Tuning a minibinder against the Abh1 dioxygenase domain

The target is the Fe2OG dioxygenase domain of the Schizosaccharomyces pombe tRNA demethylase Abh1: KAEAAIVNFYSPGDTLSAHIDESEEDLTLPLISLSMGLDCIYLIGTESRSEKPSALRLHSGDVVIMTGTSRKAFHAVPKIIPNSTPNYLLTGNKAWDGWISRKRVNFNVRQVR

The starting design is a 78-residue minibinder: MKKKEFEQIYDLYLEAAKKNPGKSSKELLALAKRDAQFQIFEQFPKELEKPDTHVEIELDGNAWINVKGKKKKIKLKN

Structure prediction before any mutation:
């Protein structure tokens, strides 16, 4: 059925290889990505794998909106940066603080029809 | 749920701003999502450590944790 969002979890050492999300039925719809937790290095390429990508460091609260040509570009997450969690995500609950300090949480939100 | 994704994000930002005056917009957005993620963590701490795990949120607001294709329903509160 229609999904409004998918939440993915990454640890240091995990990577997300270069890809276009070709399993989406309609690449003309925007994809909105919200980051929380650990920072990552995020690569945005072109529709050609052979061209150099642009690199961004994404922090908690950063939003990436992929529309038009960027929706069809290859993208990747080659690195999750340890020890980058902002203090405001910590609550004093040791189990949560430990978990969120070891994870990058990514919310991918889609426009659905 | 019939709101566009942009309107959904904007509504979340407004709710967070009302609860957290004086905080930056990035911090407010992350804090709104933290509260939901904390609820998921309370229910499924072991699952969240497993590989090939993700959360699916449907348009009607139903949410599921998926571990290697096996789904369990998540109970979220306002």
């Amino acid at each position: 059925k229609a999904e409004a969002a998918i939440v993915n979890f990454y640890s240091p050492g995990d990577t997300l290889s270069a890809h276009i999300d070709e399993s989406e039925e309609d690449l003309t719809l925007p994809l909105i990505s919200l980051s929380m937790g650990l920072d990552c290095i995020y690569l945005i390429g072109t529709e050609s794998r052979s061209e150099k990508p642009s690199a961004l460091r994404l922090h908690s609260g950063d939003v990436v909106i992929m529309t038009g040509t960027s929706r069809k570009a290859f993208h990747a997450v080659p690195k999750i940066i340890p020890n980058s969690t902002p203090n405001y995500l910590l609550t004093g609950n040791k189990a949560w603080d430990g978990w969120i300090s070891r994870k990058r949480v990514n919310f991918n939100v889609r426009q659905v029809r | 749920m019939k709101k566009k994704e942009f309107e959904q994000i904007y509504d979340l930002y407004l709710e967070a701003a009302k609860k957290n005056p004086g905080k930056s917009s990035k911090e407010l957005l992350a804090l709104a999502k933290r509260d939901a993620q904390f609820q998921i963590f309370e229910q499924f701490p072991k699952e969240l450590e497993k590989p090939d795990t993700h959360v699916e949120i449907e348009l009607d607001g139903n949410a599921w944790i998926n571990v290697k294709g096996k789904k369990k329903k998540i109970k979220l509160k306002n």

The site combines target strands, which carry Val7, Phe9, Leu34, Met36 and Phe107, with a helical stretch of the target bearing Tyr88, Trp96 and Trp99. The binder lays its second helix across both parts and pairs its first strand with the target backbone between Ala4 and Val7. Its first helix lies near target Ile32 and Gln111.

All structures and effects described here come from computational prediction, and none has been confirmed by experiment. Each variant is built on and compared with the incumbent, the best design so far. In the comparisons, residues belong to the binder unless marked as the target's.

Variant 1. With Lys26→His installed, the design is predicted to be an equivalent binder. Lys26, on the second helix, rests against target Gly61 and forms a salt bridge with target Asp62. Histidine keeps the glycine contact and gives up the bridge, which suggests that this charge pair contributes little. The starting design remains the incumbent.

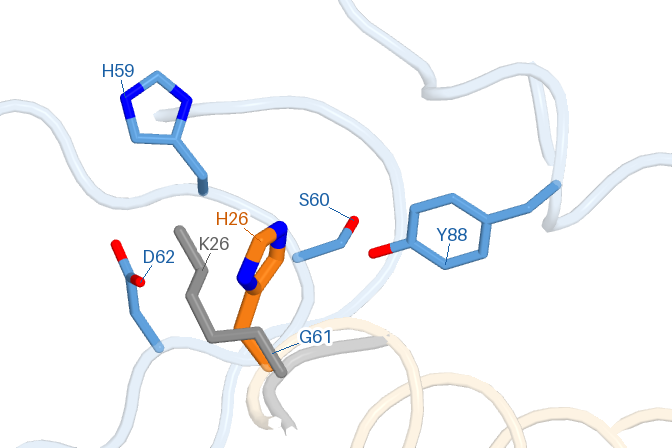
Lys26→His beside target Gly61 and Asp62, with the old side chain in gray, the new one in orange and target residues in blue. Dashes in these pictures mark polar contacts in a single prediction; the text goes by what most predictions agree on, which may be fewer bonds.

Variant 2. The Lys4→His/Lys26→Tyr/Glu49→His variant, set against the incumbent, is modelled as a weaker binder. Loop position 4 has no stable target contact before or after. Tyr26 loses both of the lysine's contacts, and position 49, on the third helix, trades a salt bridge with target Arg102 for contact with target Trp99. The whole binder also shifts on the target, so the loss cannot be assigned to one mutation. None is kept.

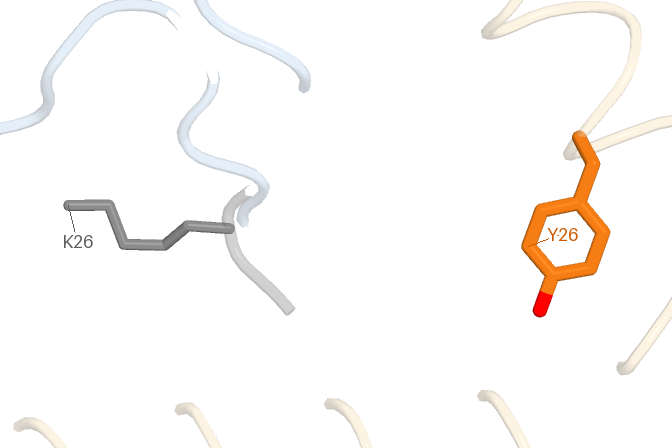
Lys26→Tyr, with the old binder overlaid on the new pose and no target residue near enough to draw.

Variant 3. For the Glu5→Phe variant, predicted affinity stays level with the incumbent's. Glu5, on the first helix, hydrogen-bonds to the backbone of target Gln111 and Val112, whereas phenylalanine finds no lasting partner. Those bonds appear dispensable, as is common where water can take their place. The incumbent stands.

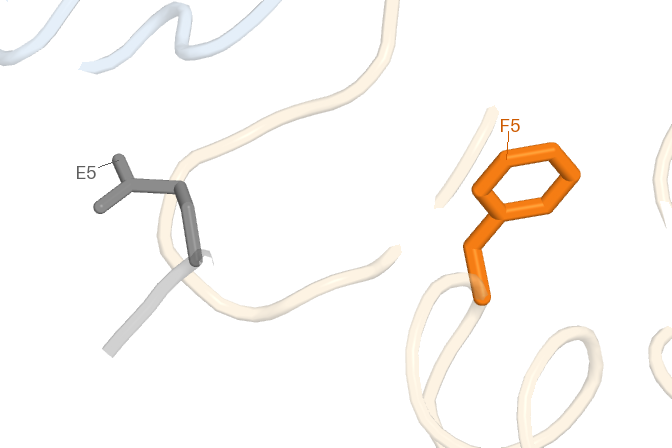
Glu5→Phe, with the old binder superimposed on the new pose and no target residue within drawing range.

Variant 4. According to the prediction, Phe41→Ile makes the binder far worse at holding the target. Phe41, on the second helix, sits against target Ala95, Trp96 and Trp99. The isoleucine variant cannot be placed reliably, so its contacts are unknown. A plausible reading is that a shorter, branched side chain cannot cover the two tryptophans as a broad ring does. Phe41 stays.

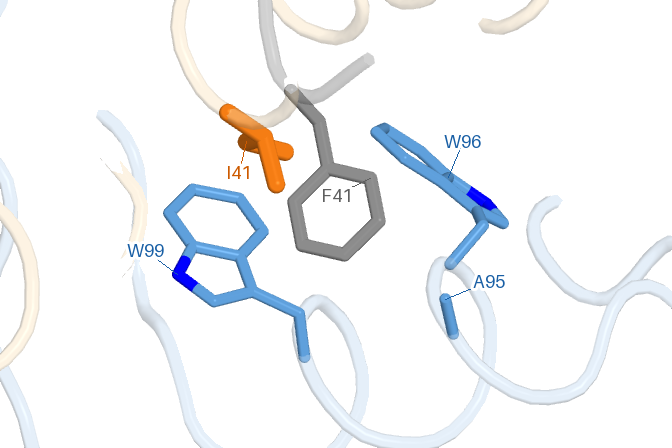
Phe41→Ile with target Ala95, Trp96 and Trp99.

Variant 5. Introduced into the incumbent, Ile9→Val/Phe38→Val/Val55→Leu produces no net change in computed binding. Shortening position 9 removes a first-helix contact with target Ile32, while Val38 on the second helix still reaches target Trp96. In the first strand, Leu55 preserves the backbone hydrogen bond to target Val7 and the packing against target Val7 and Phe9. Much of the same surface stays covered, which may explain the tie. The set is not carried forward.

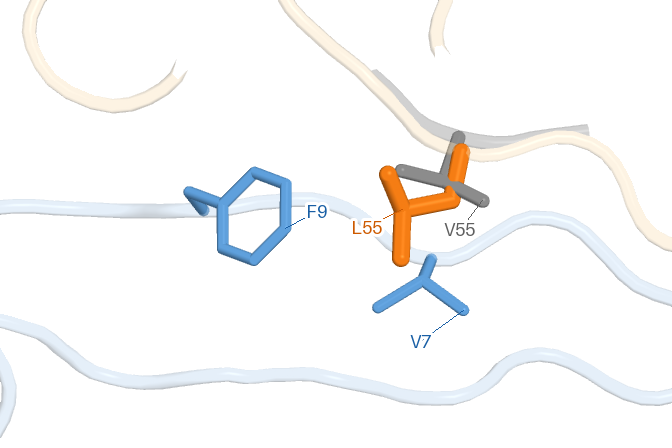
Val55→Leu with target Val7 and Phe9.

Variant 6. With Arg34→Ser installed, the design is expected to prove an inferior binder. Arg34 extends from the second helix to hydrogen-bond with the backbone of target Tyr88, lying along target Leu89, Thr91 and Trp96. Serine touches only target Met36 and is probably too short to span that gap. Arginine is retained.

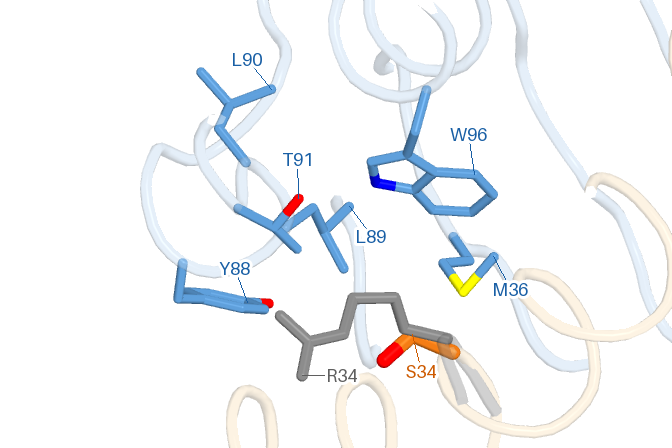
Arg34→Ser with target Met36, Tyr88, Leu89, Thr91 and Trp96.

Variant 7. The Lys26→Ser variant is predicted to bind about as well as the incumbent. Serine stays against target Gly61 without the salt bridge to target Asp62. Even a small neutral residue serves here, strengthening the inference that the charge is optional. The incumbent is unchanged.

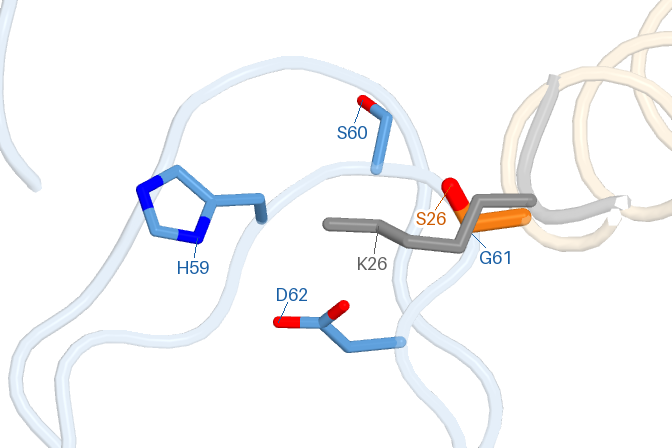
Lys26→Ser with target His59, Ser60, Gly61 and Asp62.

Variant 8. For Glu56→Asn, modelled affinity holds steady. Glu56, in the first strand, puts a negative charge close to target Glu3, and asparagine replaces that pairing with a hydrogen bond. The chemistry looks more favorable, but solvent may already screen the repulsion. The mutation is not adopted.

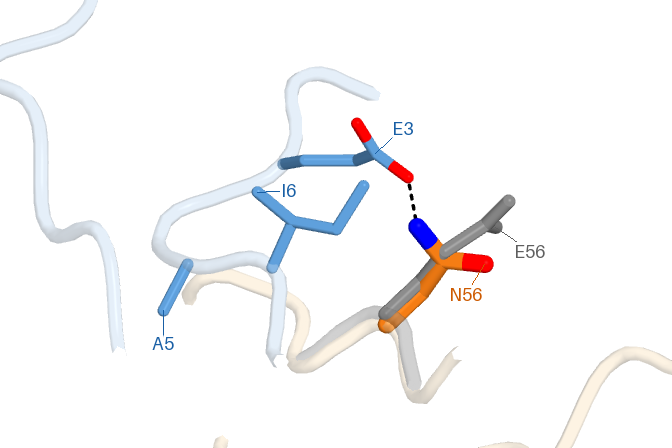
Glu56→Asn with target Glu3, Ala5 and Ile6.

Variant 9. By the prediction, Phe38→Gln/Val55→Ile/Glu58→Asp leaves the binder no better or worse at holding the target. Gln38 still meets target Trp96, and Ile55 maintains the strand pairing and the contacts with target Val7 and Phe9. Farther along the strand, position 58 only grazes target Glu3 and Ala4 with either acid. The level result fits these largely unchanged contacts, and the incumbent stays.

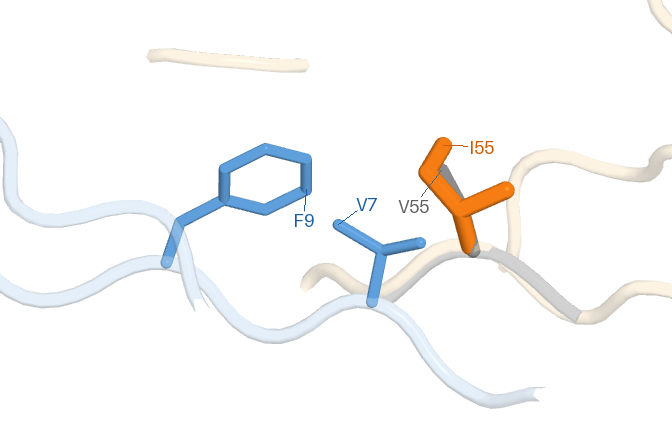
Val55→Ile with target Val7 and Phe9.

Variant 10. Introducing Glu5→Thr/Ala30→Asn/Phe41→Thr produces a large loss in predicted binding. No dependable arrangement of the complex emerges. Removing the ring from target Trp96 and Trp99 is a likely cause, given variant 4. However, Ala30 on the second helix sits close to target Ser60 and Tyr88, and enlarging it could also contribute. All three mutations are dropped.

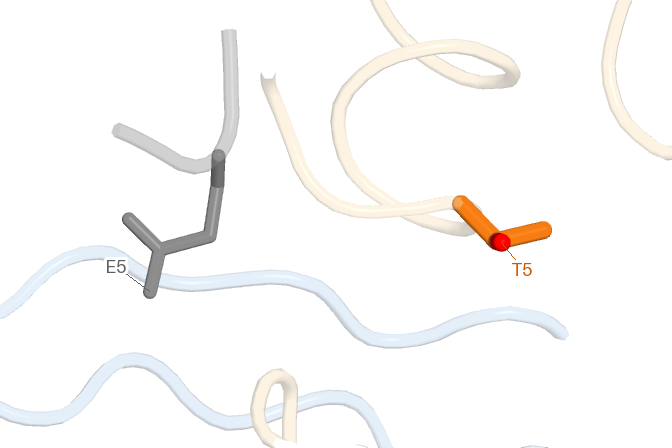
Glu5→Thr, with the old binder laid over the new pose and no target residue close enough to show.

Variant 11. With Glu5→Phe/Phe6→Leu/Arg34→Lys in place, the binder is computed to be equivalent to the incumbent. This time Phe5 reaches target Ala5, Phe107 and Val109, and Leu6 gains a contact with target Ile32. Lys34 keeps the hydrogen bond to the backbone of target Tyr88 and adds one to that of target Leu89. A long hydrogen-bond donor may be what position 34 needs, although the other mutations could mask a cost. The set is not kept.

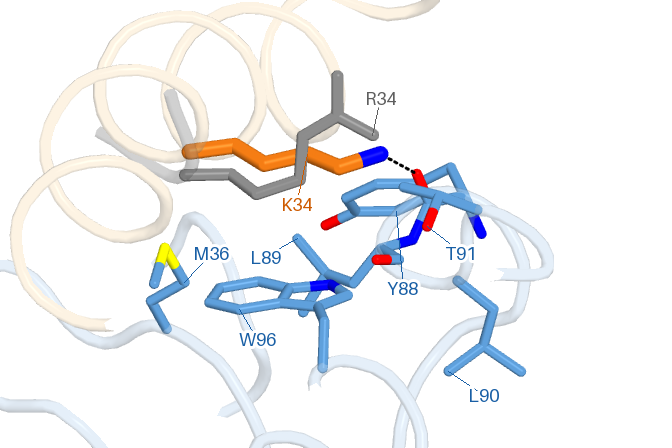
Arg34→Lys with target Tyr88, Leu89, Thr91 and Trp96.

Variant 12. The Ala36→Tyr variant, set against the incumbent, is predicted to be a slightly stronger binder. Alanine at this second-helix position has no stable contact, whereas tyrosine reaches target Phe107. The added aromatic packing seems to just outweigh the contacts that Glu5 and Ile9 lose with target Gln111 and Ile32. This variant becomes the incumbent.

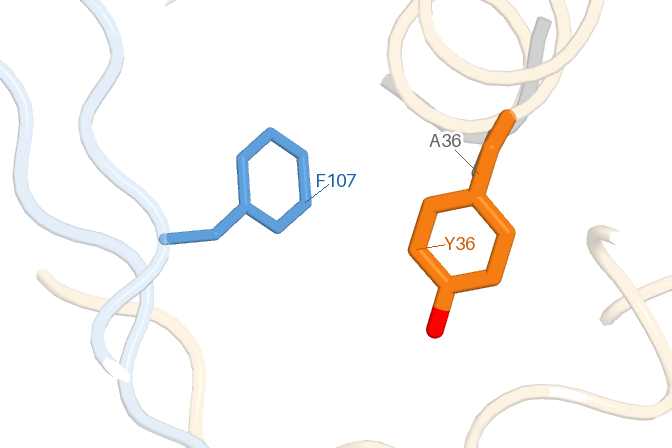
Ala36→Tyr with target Phe107.

Variant 13. For Glu5→Phe/Gln37→Leu/Phe38→Met, predicted affinity rises. Gln37 holds a polar amide on the second helix among target Phe9, Met36, Trp96 and Trp99. Leucine keeps these neighbors and adds target Val105, plausibly avoiding the cost of taking an amide out of water. Position 5 moves from target Ala4 to target Phe107, and Met38 touches target Thr91 as well as Trp96. The gain belongs to the three together, and all join Tyr36 in the incumbent.

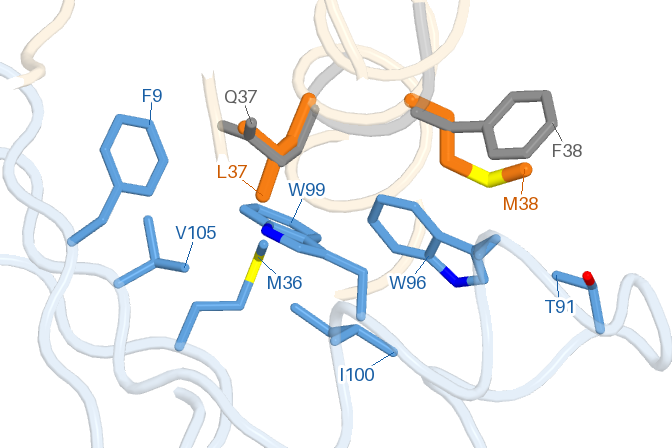
Gln37→Leu/Phe38→Met with target Phe9, Met36, Thr91, Trp96, Trp99 and Val105.

Variant 14. According to the prediction, Lys33→Leu makes the binder better at holding the target. In the incumbent, this second-helix lysine only skims target Leu34, Ser35, Met36 and Gly61. Leucine settles against target Leu34, Met36 and Phe107, a nonpolar patch that probably suits it better than it suits a charged side chain. As the only mutation, it can take the credit, and it is carried forward.

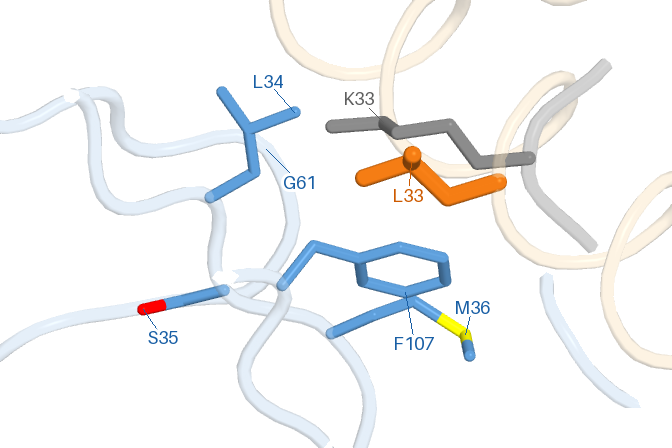
Lys33→Leu with target Leu34, Met36 and Phe107.

Variant 15. Introduced into the new incumbent, Phe5→Val produces no net change in modelled binding. The ring lies on target Phe107 and Val109, while valine merely brushes target Glu3, Ala5 and Val109. Together with variant 3, this suggests that the gain in variant 13 owes more to position 37 or 38. Phe5 remains.

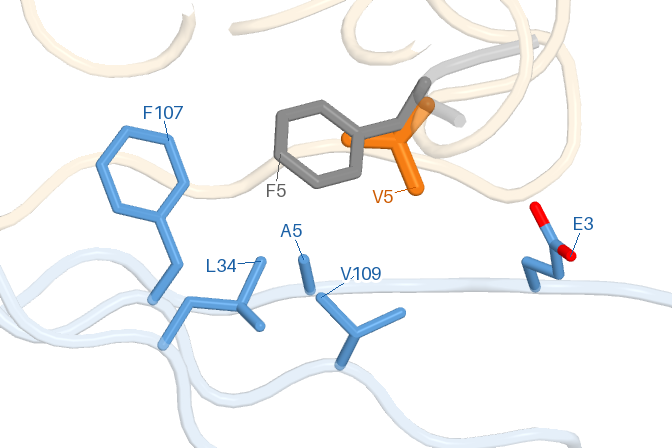
Phe5→Val with target Glu3, Ala5, Phe107 and Val109.

Variant 16. With Lys26→His installed in this background, the design is again predicted to be an equivalent binder. Histidine keeps the contact with target Gly61 and replaces the salt bridge to target Asp62 with a hydrogen bond and packing. The form of that interaction appears to matter little, and Lys26 stays.

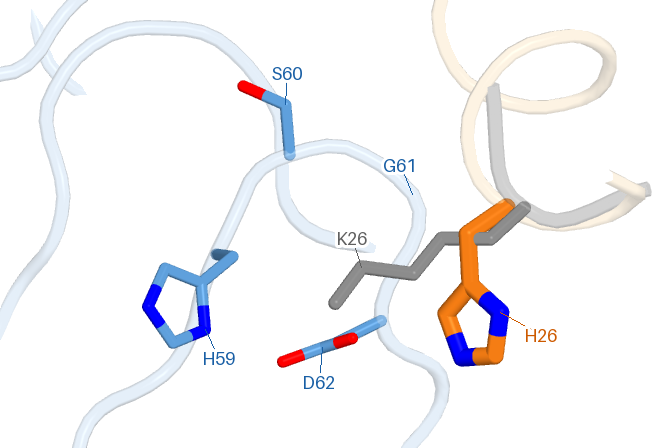
Lys26→His with target His59, Ser60, Gly61 and Asp62.

Variant 17. The Phe6→Leu/Ala30→Asp/Phe41→Ile variant is computed to bind more weakly than the incumbent. Leu6 keeps target Val109 but exchanges target Ile32 for target Glu3. Asp30 gains hydrogen bonds to target Ser60, Gly61 and Tyr88, yet nearby Arg34 loses its bond to the backbone of target Tyr88. Ile41 meets both target tryptophans but no longer target Ala95. The missing ring at 41 or a partly buried charge at 30 could outweigh the new bonds. The set is discarded.

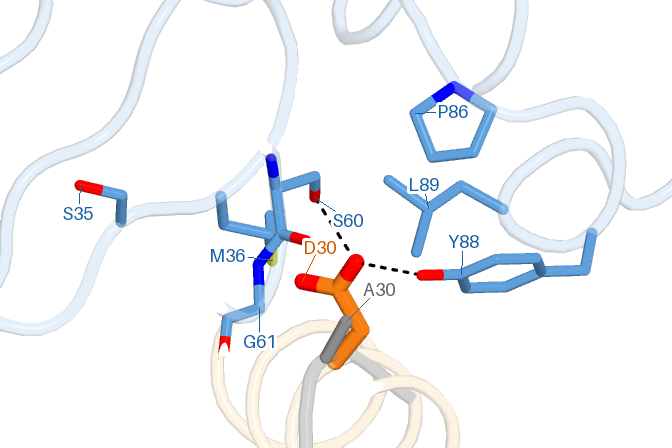
Ala30→Asp with target Ser60, Gly61, Tyr88 and Leu89.

Variant 18. For His54→Tyr, expected affinity stays level. Either ring at this first-strand position leans on target Ile6, and the larger one finds no additional partner. His54 is retained.

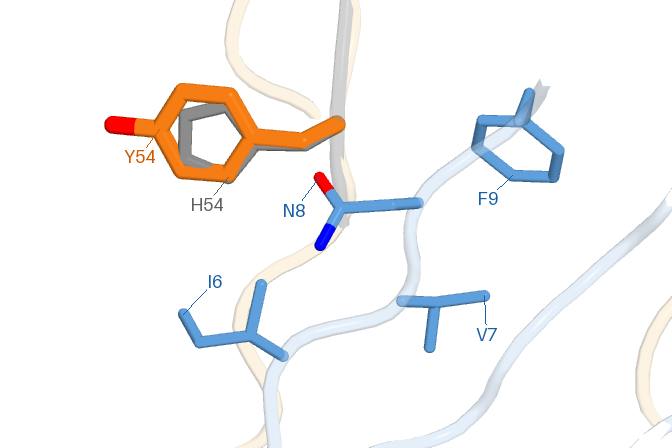
His54→Tyr with target Ile6, Val7, Asn8 and Phe9.

Variant 19. In the prediction, Arg34→Ile/Tyr36→Val/Phe41→Ile makes the binder worse at holding the target. Ile34 touches target Met36 and Trp96, but its side chain cannot hydrogen-bond to target Tyr88. Val36 falls short of target Phe107, and Ile41 again misses target Ala95. Earlier single mutations make each a plausible contributor, though their shares cannot be separated. The incumbent stands.

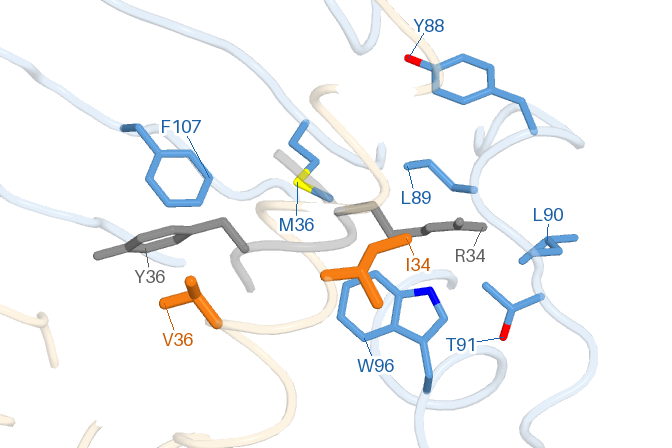
Arg34→Ile/Tyr36→Val with target Met36, Tyr88, Trp96 and Phe107.

The best design overall is variant 14, which carries Glu5→Phe/Lys33→Leu/Ala36→Tyr/Gln37→Leu/Phe38→Met. Its interface is modelled with confidence, and it is predicted to bind far better than the starting design.

Its sequence is: MKKKFFEQIYDLYLEAAKKNPGKSSKELLALALRDYLMQIFEQFPKELEKPDTHVEIELDGNAWINVKGKKKKIKLKN

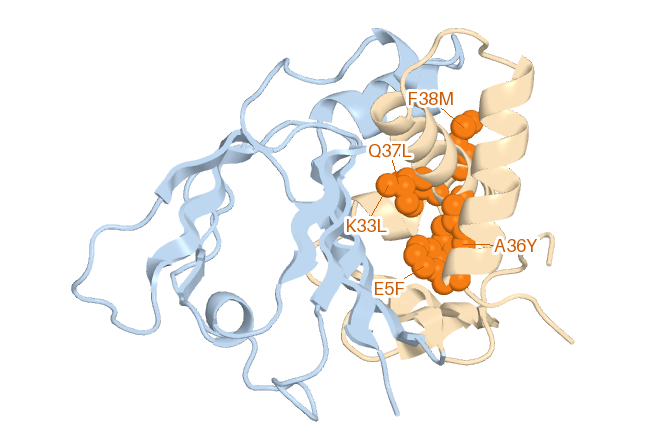
The whole final complex, with the target in pale blue, the binder in pale orange and side chains that differ from the start as orange spheres.

Against this target, the predictions favor a binder whose second helix presents a broad nonpolar face. They favor leucine at 33 against target Leu34, Met36 and Phe107, and phenylalanine at 41 over target Trp96 and Trp99. Leucine at 37 and methionine at 38 help as part of a set, and tyrosine at 36 adds a little. Position 34 appears to need a long donor, arginine or perhaps lysine, that reaches the backbone of target Tyr88. Alongside the helix, positions 55 and 57 pair with the target strand, and valine, leucine and isoleucine all seem acceptable at 55.

Positions 5, 26, 54 and 56 tolerate the single mutations tried, with no predicted gain. The predictions argue against shrinking Phe41, shortening position 34 so that its hydrogen bond is lost, or leaving lysine at 33. Larger polar residues at 30 and loss of the Glu49 salt bridge also call for caution, though both appear only alongside other mutations.